Side-chain preferences of a minibinder against ribosomal protein uS15

The binding site on small ribosomal subunit protein uS15 mixes exposed aliphatic side chains with arginines and lysines on a largely helical surface. A binder must cover the nonpolar patches while leaving the neighboring charges paired or solvated.

Target sequence: MSATSKKQVIDKFKTHEGDTGSPEVQVALISQRITNVADHLKSHAHDNHSRRGLLSMINKRRRLLHYLMRKAPDRYKDIIGKLGMSK

Starting binder sequence: DEALANRIYLGVSAEDLDLAVDNFTFAYENGALDSTSLAVFLDLFRGLIKQETGASDAELNRMSTREVVLRAADLLEAKGYDVTALREFAREQ

Computed backbone of the complex, before any changes:
């Protein structure tokens, strides 16, 4: 699975023009990194550094999502839908 | 095709388990469990099962998602974790 460029991710998830750092953008960028590392591990399963990094990234994403849930529940609902997580 | 599942990390640490249970629980309860993160959790749960029971890689790779999650939940519960989300997820499988 090929990676989407950082610019394409920012453009898709930005909440306003010039947004490069909102929780939505940060969650989207880390979700892309999670996917890339998970794909890497399919062919490099002995890479325990990447595996532990993957757990750390999932945890960082959880903290961002929890922040968004608390601060802006409607925005949380939107980002979960855009990421395909609402199941 | 066997890289991730057949190369399960044998040294599953308590820190790995803490992160996995907390993140699985959050994701399940809040609608944030995606297929990529589920695959990561299942790989770690297979590692736990191998570590605690001596199951072979072939046995682990034949286990259904439900079987992996339920077997891991029993082991995690014995270690003191709250496995409610794991068991609820498994019932849906």
């Amino acid at each position: 699975m090929s990676a989407t460029s950082k610019k394409q991710v920012i453009d898709k998830f930005k909440t306003h023009e010039g947004d490069t750092g909102s929780p939505e953008v940060q969650v989207a960028l880390i979700s892309q990194r999670i996917t890339n590392v998970a794909d890497h591990l399919k062919s490099h399963a002995h890479d325990n550094h990447s595996r532990r990094g993957l757990l750390s990234m999932i945890n960082k994403r959880r903290r961002l999502l929890h922040y968004l849930m608390r601060k802006a529940p409607d925005r949380y609902k939107d980002i979960i839908g855009k990421l395909g997580m609402s199941k | 095709d066997e890289a991730l599942a057949n190369r399960i990390y044998l040294g599953v640490s308590a820190e790995d388990l803490d992160l996995a249970v907390d993140n699985f629980t959050f994701a399940y309860e809040n609608g944030a469990l995606d297929s990529t993160s589920l695959a990561v959790f299942l790989d770690l749960f297979r590692g736990l099962i191998k570590q605690e029971t001596g199951a072979s890689d072939a046995e682990l790779n034949r286990m259904s998602t439900r079987e992996v999650v339920l077997r891991a939940a029993d082991l995690l519960e014995a270690k003191g974790y709250d496995v409610t989300a794991l068991r609820e997820f498994a019932r849906e499988q």

All structures and binding outcomes here are computed, not measured. Each design mutates the working design, the best binder so far, which is initially the starting sequence.

1. N30L replaces binder Asn30 in helix 2, which lies against target Met69 and forms a backbone hydrogen bond with target Tyr76. With this mutation, the target is predicted to find the binder a far looser partner. No reliable binding arrangement emerges, so contacts cannot explain the loss.

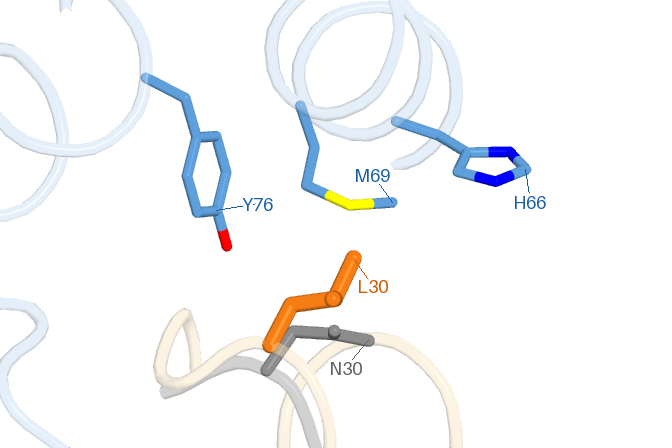
N30L is shown with target His66, Met69 and Tyr76, with the old side chain gray, the new one orange and target residues blue. Throughout, dashed lines are the polar contacts of just the one model drawn; only those that persist from model to model count as bonds in the text.

2. S13D/A32L changes two binder loop residues: Ser13 grazes target Arg52, and Ala32 lightly contacts target Leu65, Tyr76, Ile80 and Met85. Predicted affinity is far lower than the working design's, and the complex is poorly defined. Leucine may crowd the space around position 32, but neither mutation is tested alone.

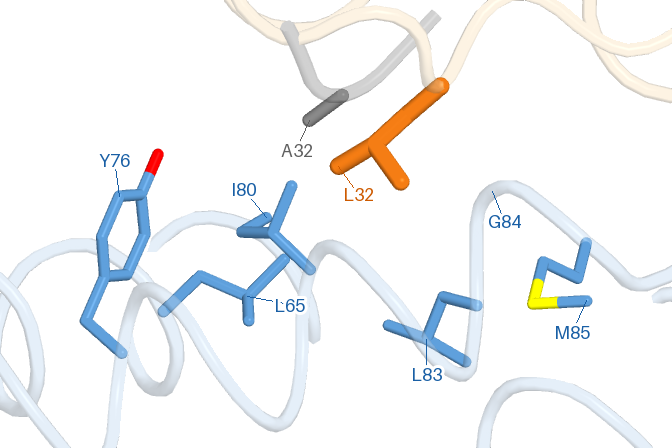
A32L is shown with target Leu65, Tyr76, Ile80, Leu83, Gly84 and Met85.

3. F26D replaces binder Phe26 in helix 2, which rests against target Arg62, Leu65, His66 and Met69. The computed result is a large loss of binding relative to the working design. The binder cannot be placed with confidence. Aspartate probably gives up broad nonpolar coverage that attraction to the arginine cannot replace.

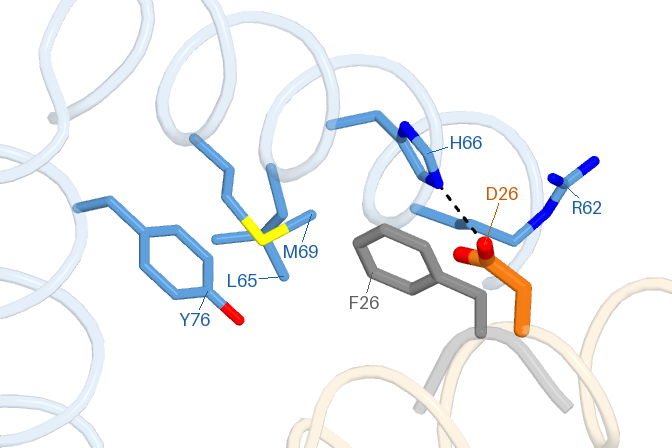
F26D is shown with target Arg62, Leu65, His66, Met69 and Tyr76.

4. S37Y/F41M alters binder helix 3, where Ser37 sits against target Ile58 and Phe41 only brushes it. With both mutations, modelled binding appears greatly diminished, and the binder's placement is uncertain. Tyrosine may be too large for the serine's site, although the two effects are not separated.

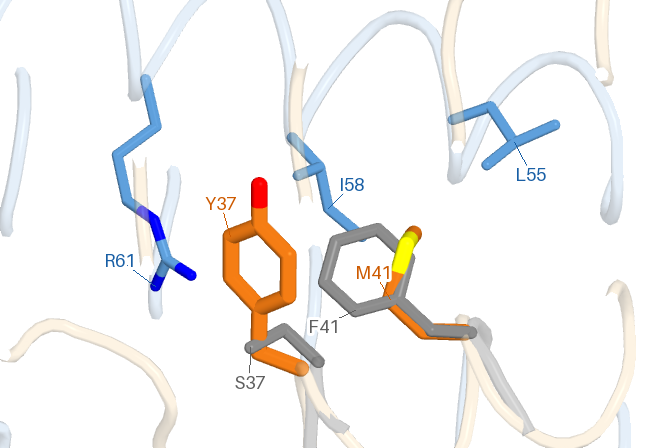
S37Y/F41M is overlaid on the earlier design's pose, with target Leu55, Ile58 and Arg61.

5. A32E puts a carboxylate on binder Ala32, at the edge of target Leu65, Tyr76, Ile80 and Met85. The variant's predicted grip is far looser than before, with no dependable bound geometry. This nonpolar cluster probably accommodates the extra bulk or charge poorly.

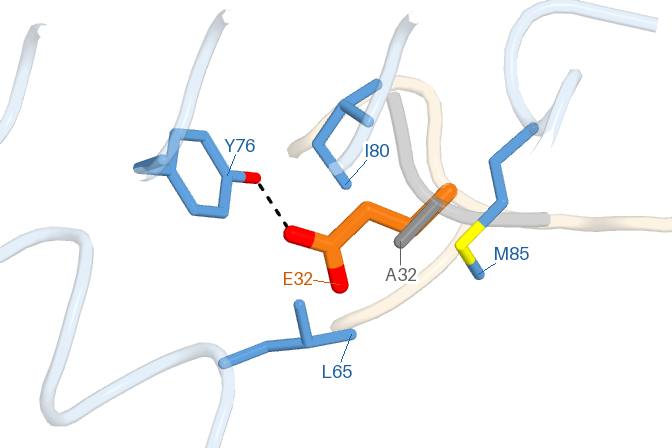
A32E is shown with target Leu65, Tyr76, Ile80 and Met85.

6. L19Y replaces binder Leu19 in helix 2, which contacts target Leu55 and Asn59. The mutant's predicted binding is diminished. Its contacts are unresolved, but a rigid phenol may fit here less well than the smaller aliphatic chain.

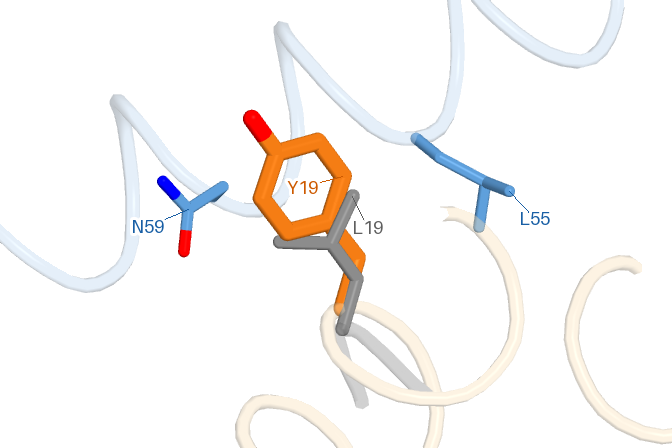
L19Y is shown with target Leu55 and Asn59.

7. F41L shrinks binder Phe41, which has marginal contact with target Ile58. The target is expected to find this variant a looser partner. Binder Leu41 keeps no persistent target contact, while binder Ser37 gains a hydrogen bond to target Arg61. These small changes do not readily explain the loss.

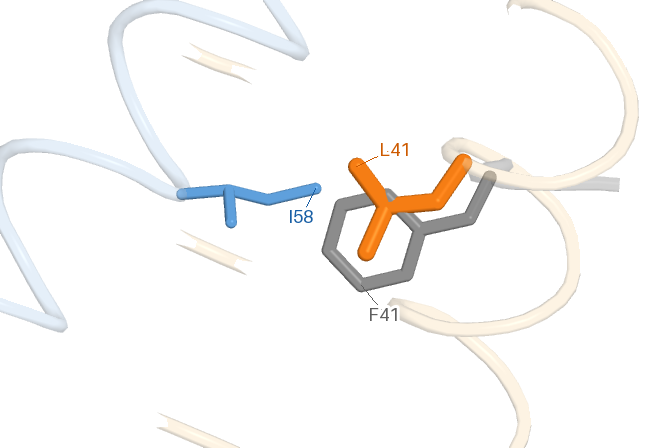
F41L is shown with target Ile58.

8. L19Q/A32E makes two binder positions polar: Leu19, against target Leu55 and Asn59, and Ala32, near target Leu65, Tyr76, Ile80 and Met85. Computed affinity is far lower than the working design's, and no convincing complex forms. A32E alone produces a large loss, so the contribution of L19Q is unknown.

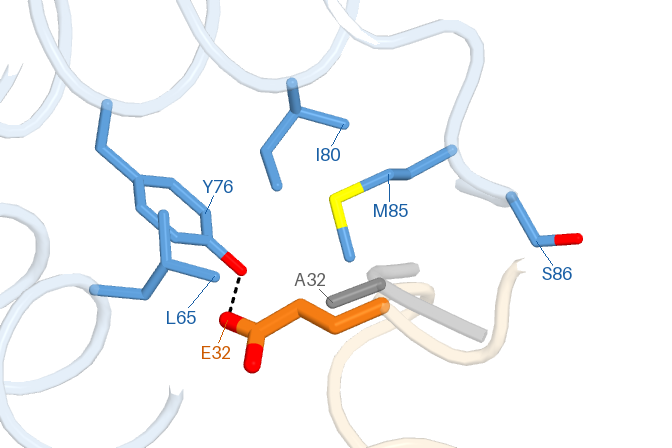
A32E is shown with target Leu65, Tyr76, Ile80, Met85 and Ser86.

9. F41V exchanges binder Phe41, just within reach of target Ile58, for a small branched residue. Predicted binding is about level with the working design, which is retained. Binder Val41 has no lasting target contact. Binder Leu33 gains backbone hydrogen bonding with target Ser86, and binder Asn23 loses its hydrogen bond to target Asn59. These shifts may offset each other, and size alone does not explain why valine fares better than leucine.

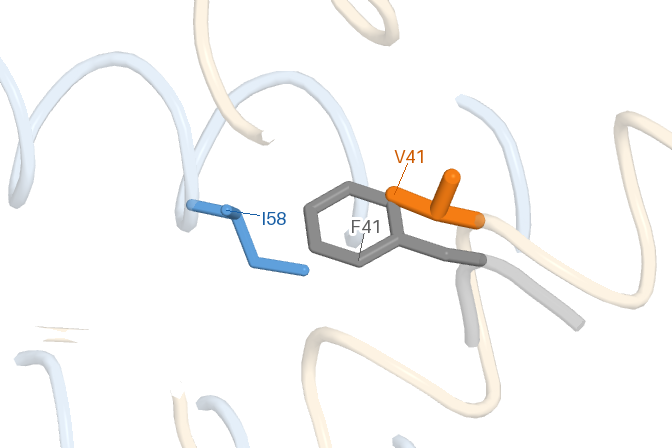
F41V is shown with target Ile58.

10. T36K replaces binder Thr36 in helix 3, which touches target Ile34. Modelled binding appears essentially unaffected, and the mutation is not kept. Binder Lys36 meets target Thr35 and Ala38 and forms a salt bridge with target Asp39, but lies near target Lys42, whose repulsion may cancel the benefit. Elsewhere, binder Leu10 reaches target His46, and hydrogen bonds join the binder's Gly11 backbone to target Arg51 and binder Ser37 to target Arg61.

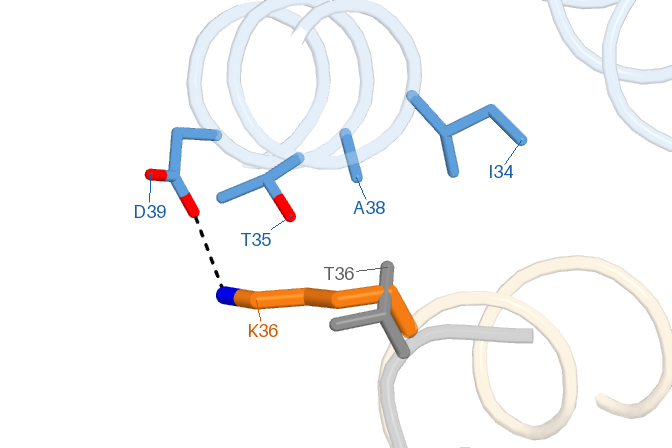
T36K is shown with target Ile34, Thr35, Ala38 and Asp39.

11. N30F places an aromatic ring at binder Asn30, beside target Met69 and Tyr76. The predicted grip is tighter than before, and this becomes the working design. Binder Phe30 keeps the same methionine contact and backbone hydrogen bond to the tyrosine. A flat ring may suit the methionine, but the unchanged contacts leave this uncertain, and the loss with leucine argues against hydrophobicity alone.

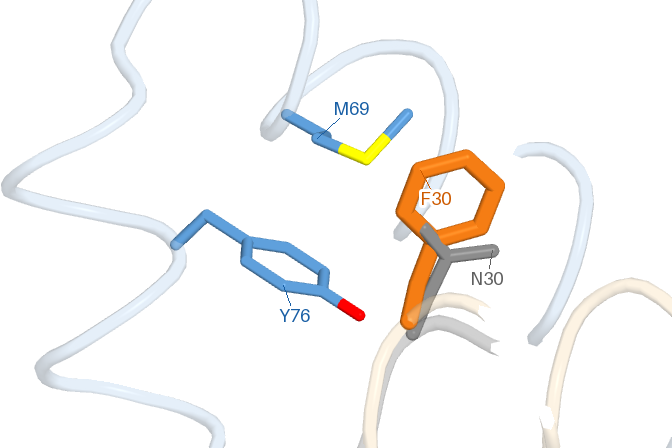
N30F is shown with target Met69 and Tyr76.

12. F41M replaces binder Phe41, which now skims target Leu55 and Ile58. The mutant's computed binding is diminished. Binder Met41 settles against target Ile58, while binder Asn23 loses its hydrogen bond to target Asn59. Closer local contact may come at the expense of the fit of helix 2.

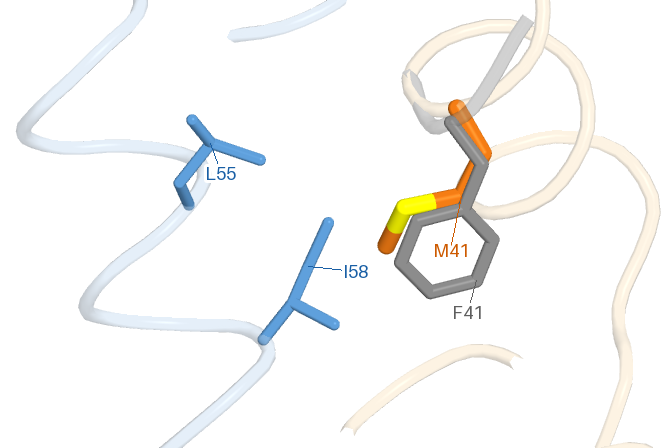
F41M is shown with target Leu55 and Ile58.

13. L44V shortens binder Leu44 in helix 3, which scarcely reaches target Leu55. The target is predicted to find this binder a tighter partner, and the mutation is carried forward. Binder Val44 lies against target Arg51 and Leu55. Target Arg51 gains a backbone hydrogen bond with binder Gly11 and a salt bridge with binder Asp16, and target Arg52 gains a hydrogen bond with binder Ser13. Binder Phe26 loses contact with target Met69. The shorter chain plausibly lets this end of the interface seat more closely.

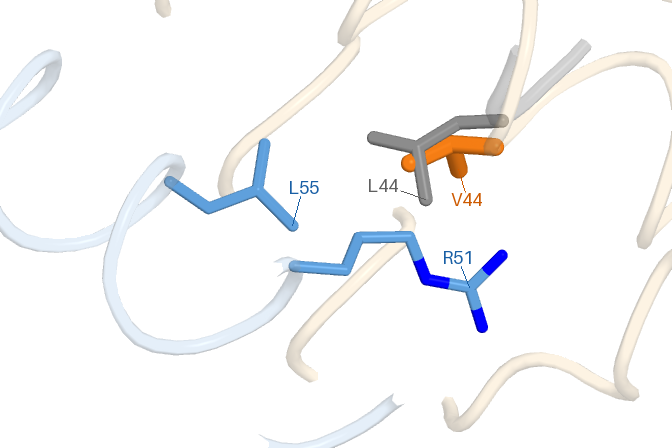
L44V is shown with target Arg51 and Leu55.

14. N23S/F30N changes two residues in binder helix 2. Asn23 contacts target Ile58 and hydrogen bonds to target Asn59 and Arg62, while binder Phe30 engages target Met69 and Tyr76. The predicted result is a large loss of binding relative to the working design. Binder Ser23 hardly reaches those partners, whereas binder Asn30 preserves the phenylalanine's contacts. Binder Asp34 gains contact with target Met85, but binder Phe41 and Val44 part from target Leu55 and Arg51, respectively. The lost hydrogen bonds at position 23 are a likely cause, though N23S is not isolated.

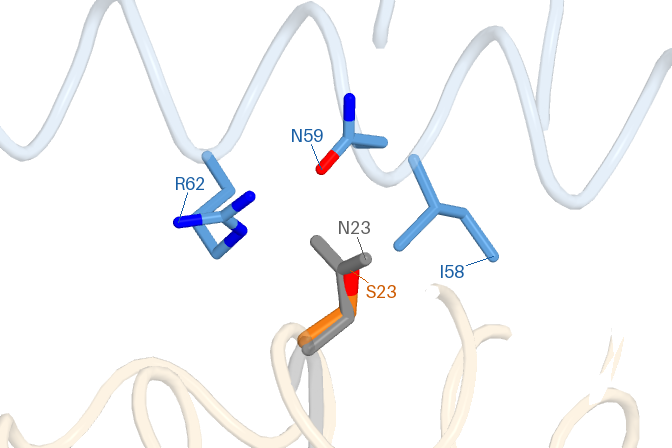
N23S is shown with target Ile58, Asn59 and Arg62.

15. F30N/L33Q replaces binder Phe30, beside target Met69 and Tyr76, and binder loop residue Leu33, which grazes target Ser86. With this pair, modelled binding appears enhanced, and both mutations enter the working design. Position 30 keeps its contacts. The backbones of binder Ala32 and Gln33 hydrogen bond to that of target Ser86, while target Lys87 gains contact with binder Tyr28 and a salt bridge with binder Glu92. The pair may favor a loop shape that matches the target's C-terminal tail, but neither mutation can be credited alone.

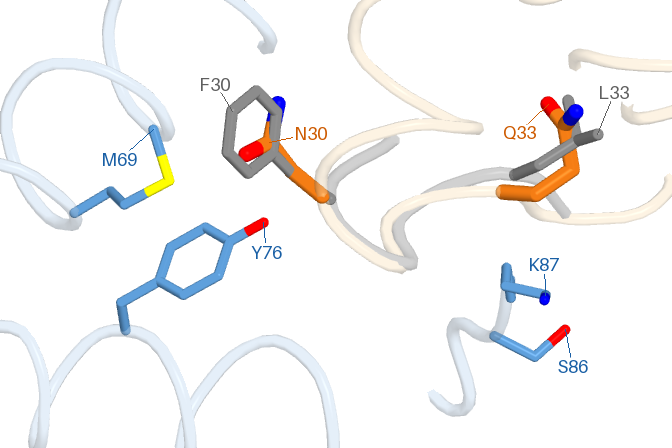
F30N/L33Q is shown with target Met69, Tyr76, Ser86 and Lys87.

16. Y28E replaces binder Tyr28 in helix 2, which lies along target Lys87. The predicted grip is far looser than before, and the mutation is not kept. Binder Glu28 makes little contact with the lysine. Binder Asp22 gains a salt bridge with target Arg62, but binder Gly11 loses its hydrogen bond to target Arg51, and binder Ser13 and Glu15 lose a hydrogen bond and packing, respectively, with target Arg52. The ring may help orient the whole binder in a way that complementary charge cannot.

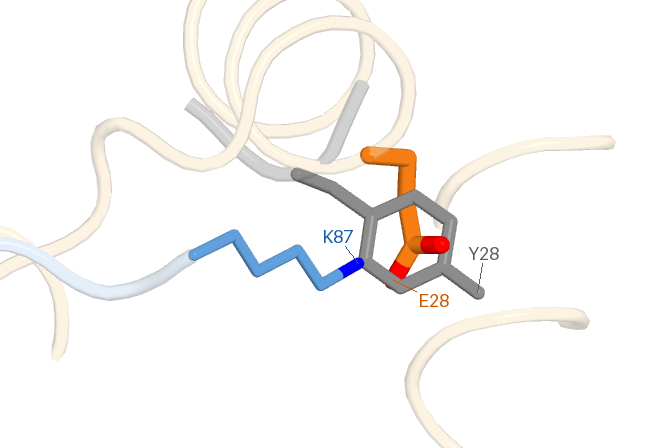
Y28E is shown with target Lys87.

Design 15 is the best overall, with far better predicted binding than the start and a confidently modelled interface. Because position 30 returns to asparagine, its net mutations are L33Q/L44V.

Final binder sequence: DEALANRIYLGVSAEDLDLAVDNFTFAYENGAQDSTSLAVFLDVFRGLIKQETGASDAELNRMSTREVVLRAADLLEAKGYDVTALREFAREQ

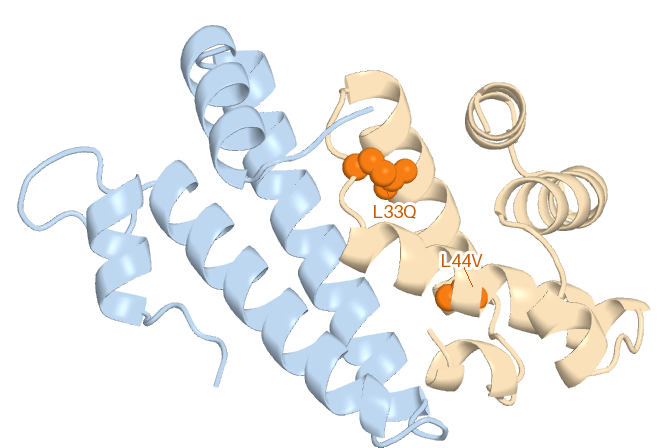
The final complex shows the target in pale blue, the binder in pale orange and the L33Q/L44V side chains as orange spheres.

The predictions favor close nonpolar coverage of target Leu54, Leu55, Ile58 and Leu65, supplied by binder Leu19, aromatic Phe26, Val40 and compact Val44. At binder position 41, phenylalanine fares better than leucine or methionine, with valine comparable. Among polar groups, they favor an amide at binder position 23 that reaches target Asn59 and Arg62. The best design also pairs binder Glu15, Asp16, Asp34 and Asp43 with target arginines, although these acids are not varied. At the target's tail, the favored arrangement combines backbone hydrogen bonds from binder Ala32 and Gln33 with the ring of binder Tyr28. Binder position 30 accepts asparagine or phenylalanine, but not leucine. The predictions disfavor acids in place of the binder's rings at 26 and 28, despite the basic surface, as well as tyrosine at 19, glutamate at 32 and, less certainly, bulky residues at 32 or 37.